Researcher: The surface this binder covers is an exposed strand edge, with a helix and loops beside it, on a HAD-IIB family hydrolase from Gammaproteobacteria.

The target is: MYDLIITDLDGTLLQDGCKMGAYTKEVLVNLSEKNKQIVFATGRHYLDVSSIVSSLNISVHIISSNGASLTSSCRDMDLKQYISSIRVKQLINEAKKYSDVIINMYTDYGWLTSEFRHDFSDFNQNDKFTPTYCKPEDMPLEKVEKLFFYS

The starting minibinder, 69 residues long, is: MEDEEELEDEVEELSIRIGNDPILVRYFGKDGRLEISVANLYTDGEVSDREWRAILRIVRRFLRRRARS

The predicted pose of the binder on its target:
């Protein structure tokens, strides 16, 4: 019998990237009532998924940003790991050489982007978690959990 | 010629860990996206300068392909 359940949030539990089905909610609530520890893993930012998870009204742990962040919904506990400021600067400097590359970062405070993409609902699956524009020159070097590039 | 770009366009998802490095590099071919993040579940060591240079080579290769026009 397992006392800890770790499951992927992105590809398994969420419909359309932001909705959890009624049966899934019932299973999770039942597991919580049996004192199972539930851990959700996701590549998404904590702020992206927190409202979805908090609606369950159960004690869970969330590993977000591909492991850079661990947050407990039942305790005010954060374990965070950041890309060092020197390395963040190096990555931004490499990407800045290419005008058609969009720089994105997840920080403690949310999602920053160097260019808005108008045609991708996939990057905006949660209407309450949207990016803020930031010039590459002005992007923070501290508290960076993830950098991602695309064009 | 960019033979690697054609192969990457066919790859749906690839995760790369270098050594005991807590840094995760993920490529999503469908979206044309490269991610660099720290994996908190990886606590065995620090990224050496040599390992970091390898990560930068992967990033540079990706960026060059995307800058082609």
């Amino acid at each position: 019998m397992y006392d800890l359940i770790i499951t992927d949030l992105d590809g398994t539990l969420l419909q359309d990237g932001c909705k959890m089905g009624a049966y899934t909610k019932e299973v999770l609530v039942n597991l919580s009532e049996k004192n199972k520890q539930i851990v959700f893993a996701t590549g998404r930012h904590y702020l992206d998924v927190s409202s979805i998870v908090s609606s369950l009204n159960i004690s869970v742990h969330i590993i977000s940003s591909n492991g850079a962040s661990l947050t407990s919904s039942c305790r005010d506990m954060d374990l965070k790991q950041y890309i060092s400021s020197i390395r963040v600067k190096q990555l931004i400097n490499e990407a800045k050489k290419y005008s058609d590359v969009i720089i994105n970062m997840y920080t403690d405070y949310g999602w920053l982007t160097s260019e808005f993409r108008h045609d991708f609902s996939d990057f905006n699956q949660n209407d309450k978690f949207t990016p803020t524009y930031c010039k590459p020159e002005d992007m923070p070097l501290e508290k960076v959990e993830k950098l991602f590039f695309y064009s | 010629m960019e033979d690697e770009e054609e192969l990457e366009d066919e790859v749906e998802e690839l995760s790369i860990r270098i050594g005991n490095d807590p840094i995760l590099v993920r490529y999503f071919g469908k979206d044309g996206r490269l991610e660099i993040s720290v994996a908190n579940l990886y606590t065995d060591g620090e990224v050496s300068d040599r390992e970091w240079r390898a990560i930068l080579r992967i990033v540079r290769r990706f960026l060059r392909r995307r800058a082609r026009s």

How do they meet?

Modeller: All structures and outcomes here are predictions, with no binding measured. The binder's third strand pairs with target Leu147 and Phe149, while its helix lies against target Leu91, Glu94 and Tyr98. Each round mutates the parent sequence, the best binder so far. Mutated residues are always the binder's, and the partners they touch are the target's.

Researcher: What is expected from Asn40 to Glu with Ala67 to Lys? Loop residue Asn40 grazes Gly67 and Gln81, and helix residue Ala67 rests on Tyr98.

Modeller: Probably diminished binding, with no reliable pose. Either new charge could be responsible.

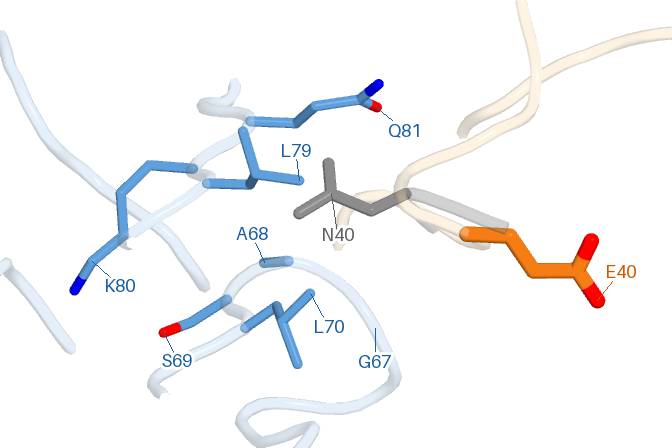
Asn40 to Glu near target Gly67 and Gln81, with the old side chain gray, the new orange and target residues blue. The close-ups each come from a single predicted structure, whose polar contacts are dashed; the text follows the consensus of the predictions, so the two can differ.

Researcher: Helix residue Arg60 forms a salt bridge with Glu94. Is Arg60 to Ala likely to reinforce the interaction?

Modeller: No, it is likely undermined, and the binder's placement becomes uncertain. Alanine presumably lacks the charge and reach to hold Glu94.

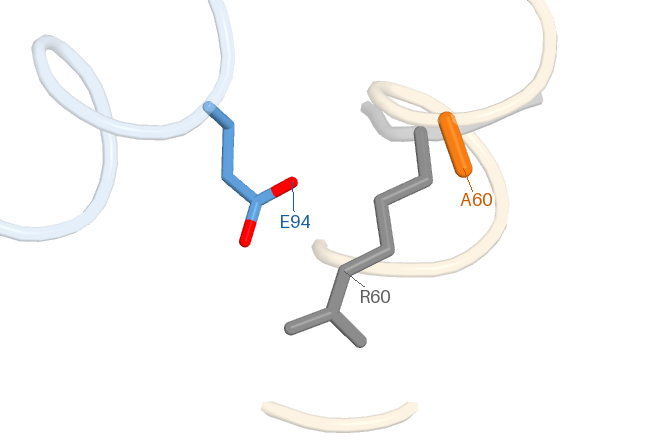
Arg60 to Ala, overlaid on the parent pose beside target Glu94.

Researcher: Evaluate Arg26 to Tyr, on the second strand, where arginine hydrogen-bonds to Asn66.

Modeller: A worse binder is predicted, without a settled pose. A rigid ring may be unable to reproduce flexible arginine's hydrogen bond.

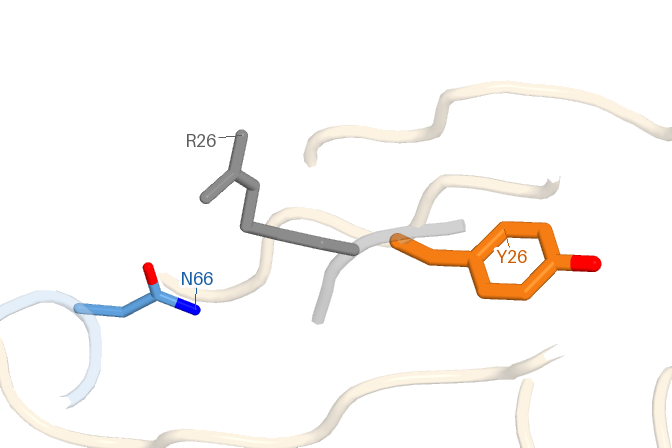
Arg26 to Tyr beside target Asn66.

Researcher: What should follow from Ala39 to Ile with Arg66 to Asn? Ala39, in the loop, brushes Asn66 and Gly67; Arg66, on the helix, brushes Asp100 and Ser151.

Modeller: Probably greatly diminished binding. No dependable complex emerges, and such faint original contacts don't explain the drop.

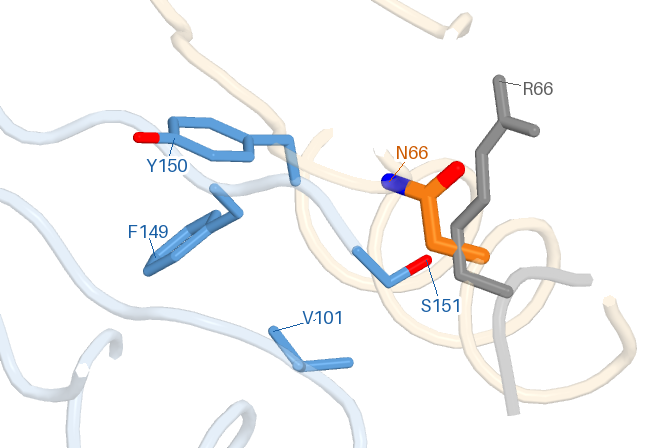
Arg66 to Asn, overlaid on the parent pose near target Ser151.

Researcher: Third-strand Glu35 hydrogen-bonds to Asn66, lies against Phe148 and forms a salt bridge with Lys146. Would Glu35 to Arg reinforce binding?

Modeller: No, it is likely severely undermined, with no credible pose. Reversing the charge plausibly turns attraction to Lys146 into repulsion.

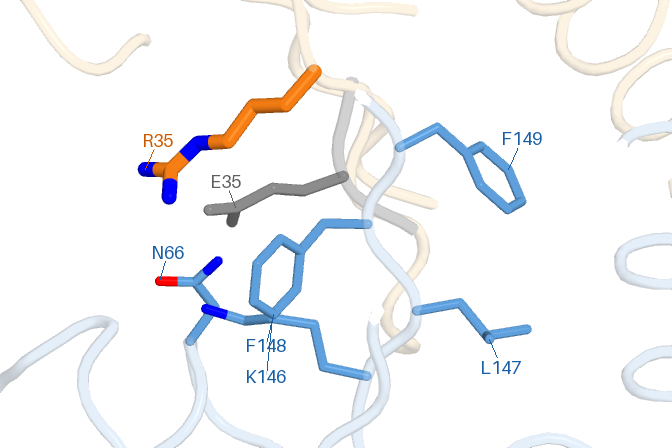
Glu35 to Arg, overlaid on the parent pose near target Asn66, Lys146 and Phe148.

Researcher: How do you rate Leu24 to Ile with Arg64 to Asn? Second-strand Leu24 skims Asn66, and helix residue Arg64 skims Tyr98.

Modeller: Predicted to bind worse, in no clear orientation. Asparagine suits helices poorly, but isoleucine's branching could also matter.

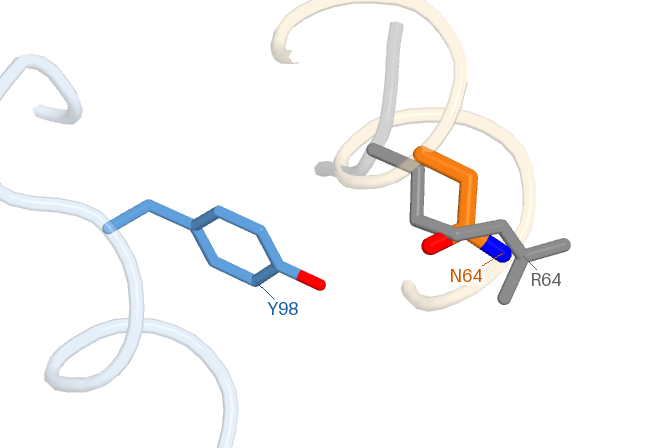
Arg64 to Asn, overlaid on the parent pose beside target Tyr98.

Researcher: On the helix, Phe62 rests on Phe149 and Arg64 skims Tyr98. What is expected of Phe62 to Trp with Arg64 to Lys?

Modeller: Probably unchanged binding, so the parent sequence stays. Both replacements keep those contacts, perhaps because they conserve aromatic character and charge. Binder Tyr42 and Leu56 gain target Ile63 and Gln90 respectively, while binder Val38 loses target Gln81.

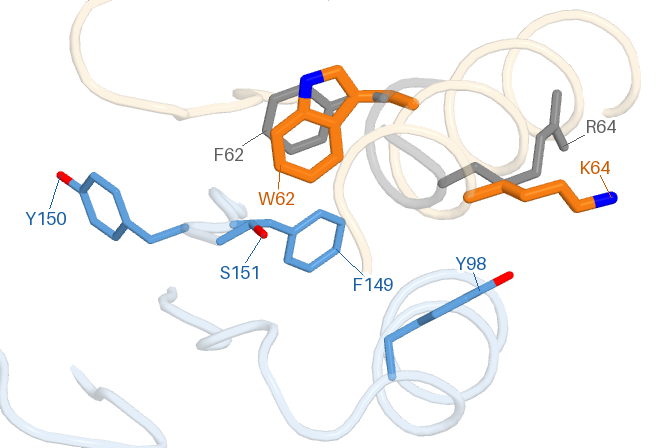
Phe62 to Trp and Arg64 to Lys near target Phe149 and Tyr98.

Researcher: Is binding reinforced by Glu35 to Tyr with Arg60 to Asn? The originals pair with Lys146 and Glu94.

Modeller: No, likely undermined, and the pose is unresolved. Neutral replacements cannot keep either salt bridge, which may account for it.

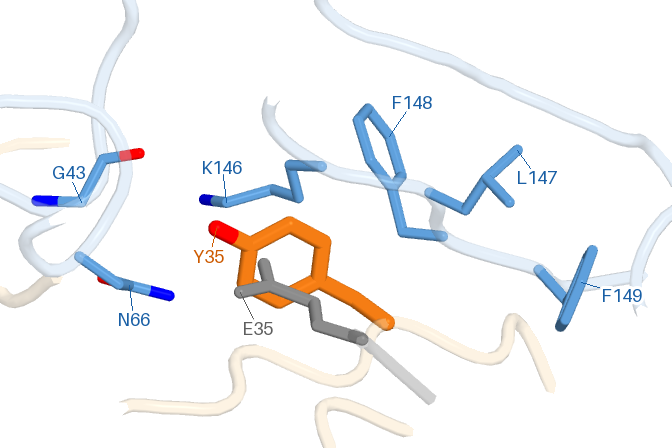
Glu35 to Tyr, overlaid on the parent pose near target Lys146 and Phe148.

Researcher: Evaluate Gly32 to Met with Leu63 to Tyr. Third-strand Gly32 lightly meets Phe149, Tyr150 and Ser151. Helix residue Leu63 nestles among Glu94, Ala95, Tyr98, Val101 and Phe149.

Modeller: A far worse binder is predicted, with no trustworthy placement. Tyrosine may overfill that hollow, or methionine may crowd the strand.

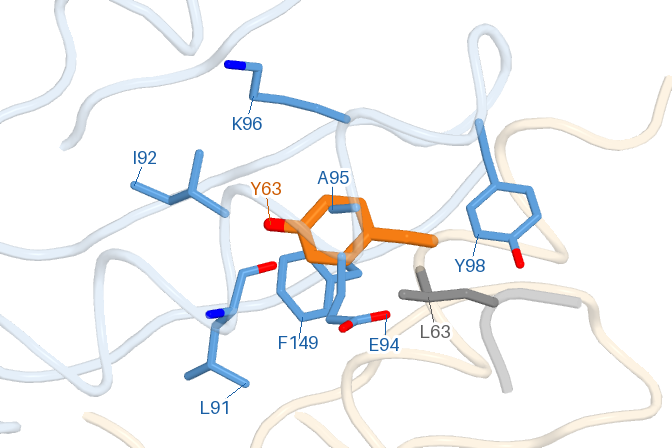
Leu63 to Tyr, overlaid on the parent pose among target Ala95, Tyr98 and Phe149.

Researcher: What is the outlook for Leu41 to Pro with Tyr42 to Phe? In the loop, Leu41 grazes Gly67 and Tyr42 has no lasting partner.

Modeller: Probably improved binding, and both enter the parent sequence. Pro41 sits against Gly67, Leu70 and Leu79, and its backbone hydrogen-bonds to Gln81. Phe42 also covers both leucines. Proline may steady the loop, while a ring without a hydroxyl may suit this greasy patch.

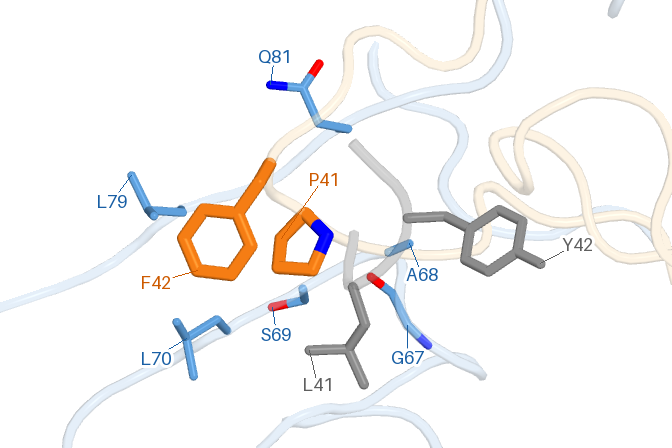
Leu41 to Pro and Tyr42 to Phe near target Leu70 and Leu79, with the old binder overlaid on the new pose.

Researcher: Loop residue Asp44 only brushes Gln81. Would Asp44 to Pro reinforce the interaction?

Modeller: Yes, likely reinforced, and it is carried forward. Pro44 still only brushes Gln81, and binder Thr43 loses its backbone hydrogen bond to that residue. Contacts don't explain the gain, though loop stiffening might.

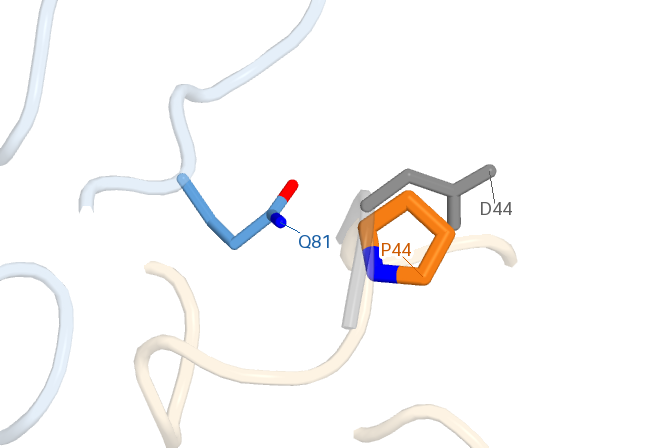
Asp44 to Pro beside target Gln81.

Researcher: Phe42 covers Leu70 and Leu79. Is Phe42 to Ile better, worse or equivalent?

Modeller: Far worse, by prediction. Ile42 finds no stable partner, and binder Gly45 loses its backbone hydrogen bond to target Arg87. Hydrophobicity alone seems insufficient without the ring's reach and shape.

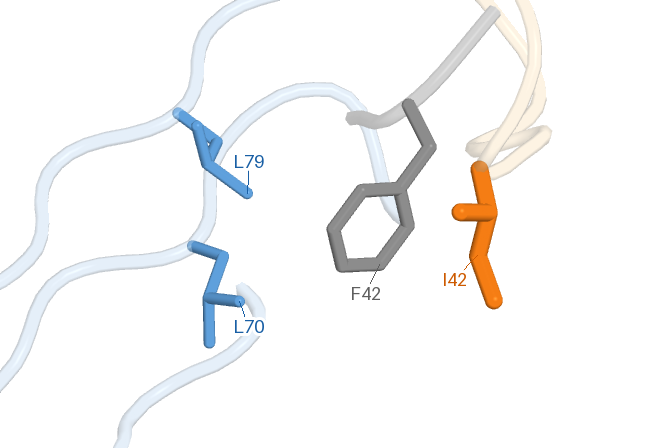
Phe42 to Ile near target Leu70 and Leu79.

Researcher: What is expected from Arg26 to Lys with Glu35 to Ala? Both originals hydrogen-bond to Asn66, and Glu35 also engages Lys146 and Phe148.

Modeller: Probably sharply diminished binding. Neither replacement keeps a steady contact, and binder Pro41 leaves target Ser69, Leu70 and Leu79. Binder Asn40, Val47 and Leu63 gain contacts with target Gln81, Arg87 and Phe149 respectively, apparently too little to replace the polar network.

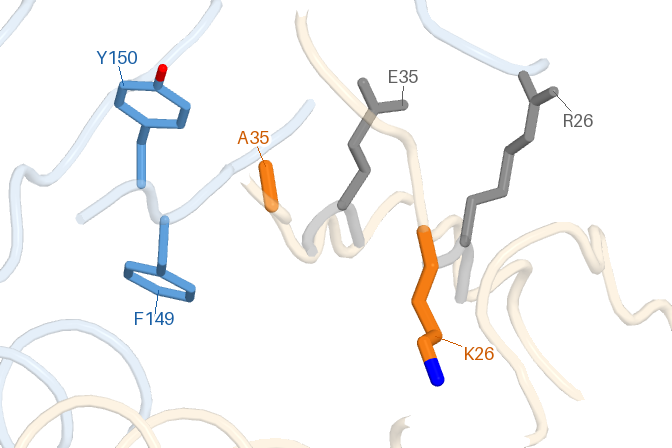
Glu35 to Ala and Arg26 to Lys with target Phe149 and Tyr150, the old binder overlaid on the new pose.

Researcher: Third-strand Val38 lies against Gln81, Tyr82 and Ile83, while loop residue Thr43 skims Gln81. Does Val38 to Pro with Thr43 to Arg reinforce binding?

Modeller: Yes, likely so, and both join the parent sequence. Pro38 meets Ala68, Gln81 and Tyr82, while Arg43 only skims Gln81. Target Gly67 gains a backbone hydrogen bond with binder Asn40 and contact with binder Pro41. Binder Arg33, Pro41 and Gly45 lose target Phe148, Leu79 and Arg87 respectively. Proline may reshape the entry to the loop, but neither mutation is tested alone.

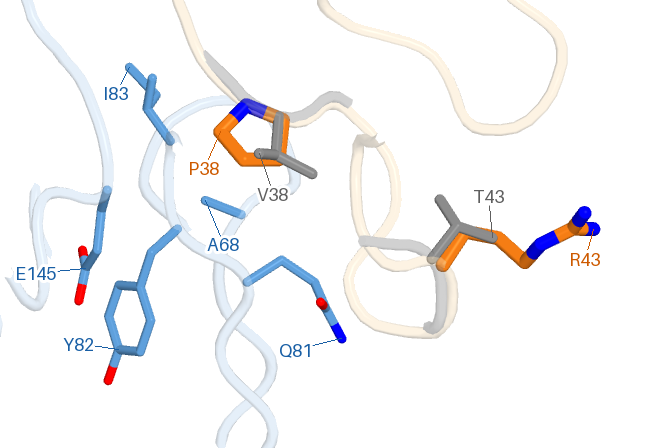
Val38 to Pro and Thr43 to Arg near target Ala68, Gln81 and Tyr82.

Researcher: Evaluate Trp52 to Phe with Phe62 to Tyr, both on the helix. Trp52 lies against Arg87 and Leu91 and hydrogen-bonds to Gln90; Phe62 now just grazes Phe149.

Modeller: A far worse predicted binder, lacking a convincing pose. Phenylalanine cannot supply tryptophan's hydrogen bond, though tyrosine's added hydroxyl could contribute too.

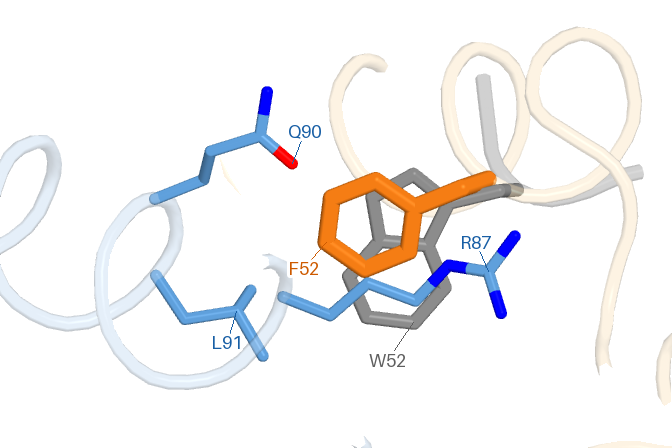
Trp52 to Phe near target Arg87, Gln90 and Leu91.

Researcher: What should Ile36 to Val with Trp52 to Phe do? Third-strand Ile36 pairs backbones with Leu147 and touches Phe149, while Trp52 holds Arg87, Gln90 and Leu91.

Modeller: Probably greatly diminish binding, again with no reliable pose. Suspicion falls on the shared Trp52 mutation, but it is never isolated, and the smaller valine may leave a gap.

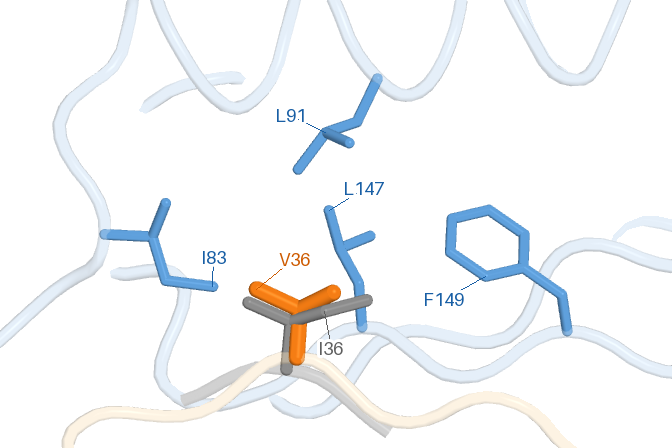
Ile36 to Val near target Leu147 and Phe149.

Researcher: Which design comes out best overall?

Modeller: The one carrying Pro38, Pro41, Phe42, Arg43 and Pro44. It has a confidently modelled interface and is predicted to be far better than the start.

Its sequence is: MEDEEELEDEVEELSIRIGNDPILVRYFGKDGRLEISPANPFRPGEVSDREWRAILRIVRRFLRRRARS

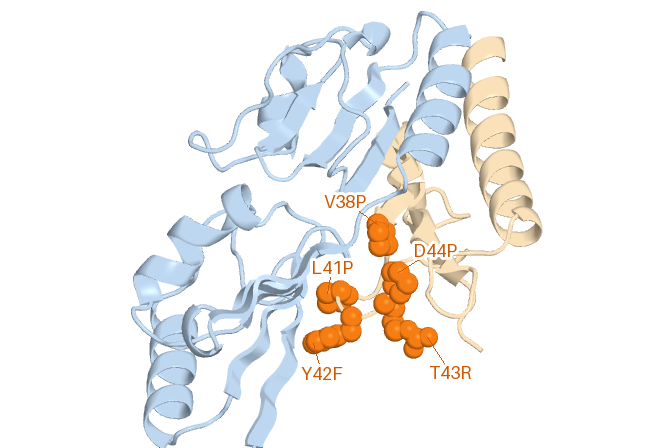
The final complex, with the target pale blue, the binder pale orange and side chains that differ from the start as orange spheres.

Researcher: What does this target want from a binder?

Modeller: The predictions favor a strand that pairs through binder Leu34 and Ile36, with acidic Glu35 facing target Lys146 and binder Arg26 reaching target Asn66. On the binder's helix, they favor positive Arg60 opposite target Glu94. Judging from paired mutations only, they also favor keeping the large Trp52 ring against target Leu91 and aliphatic Leu63 in its hollow.

In and beside the binder's loop, they favor Phe42's ring over target Leu70 and Leu79, and prolines at 38, 41 and 44, although only Pro44 is isolated. They argue against removing or reversing the salt bridges, replacing Arg26 with a ring or Phe42 with a short branched side chain and, more tentatively, adding bulk at binder positions 32 and 63.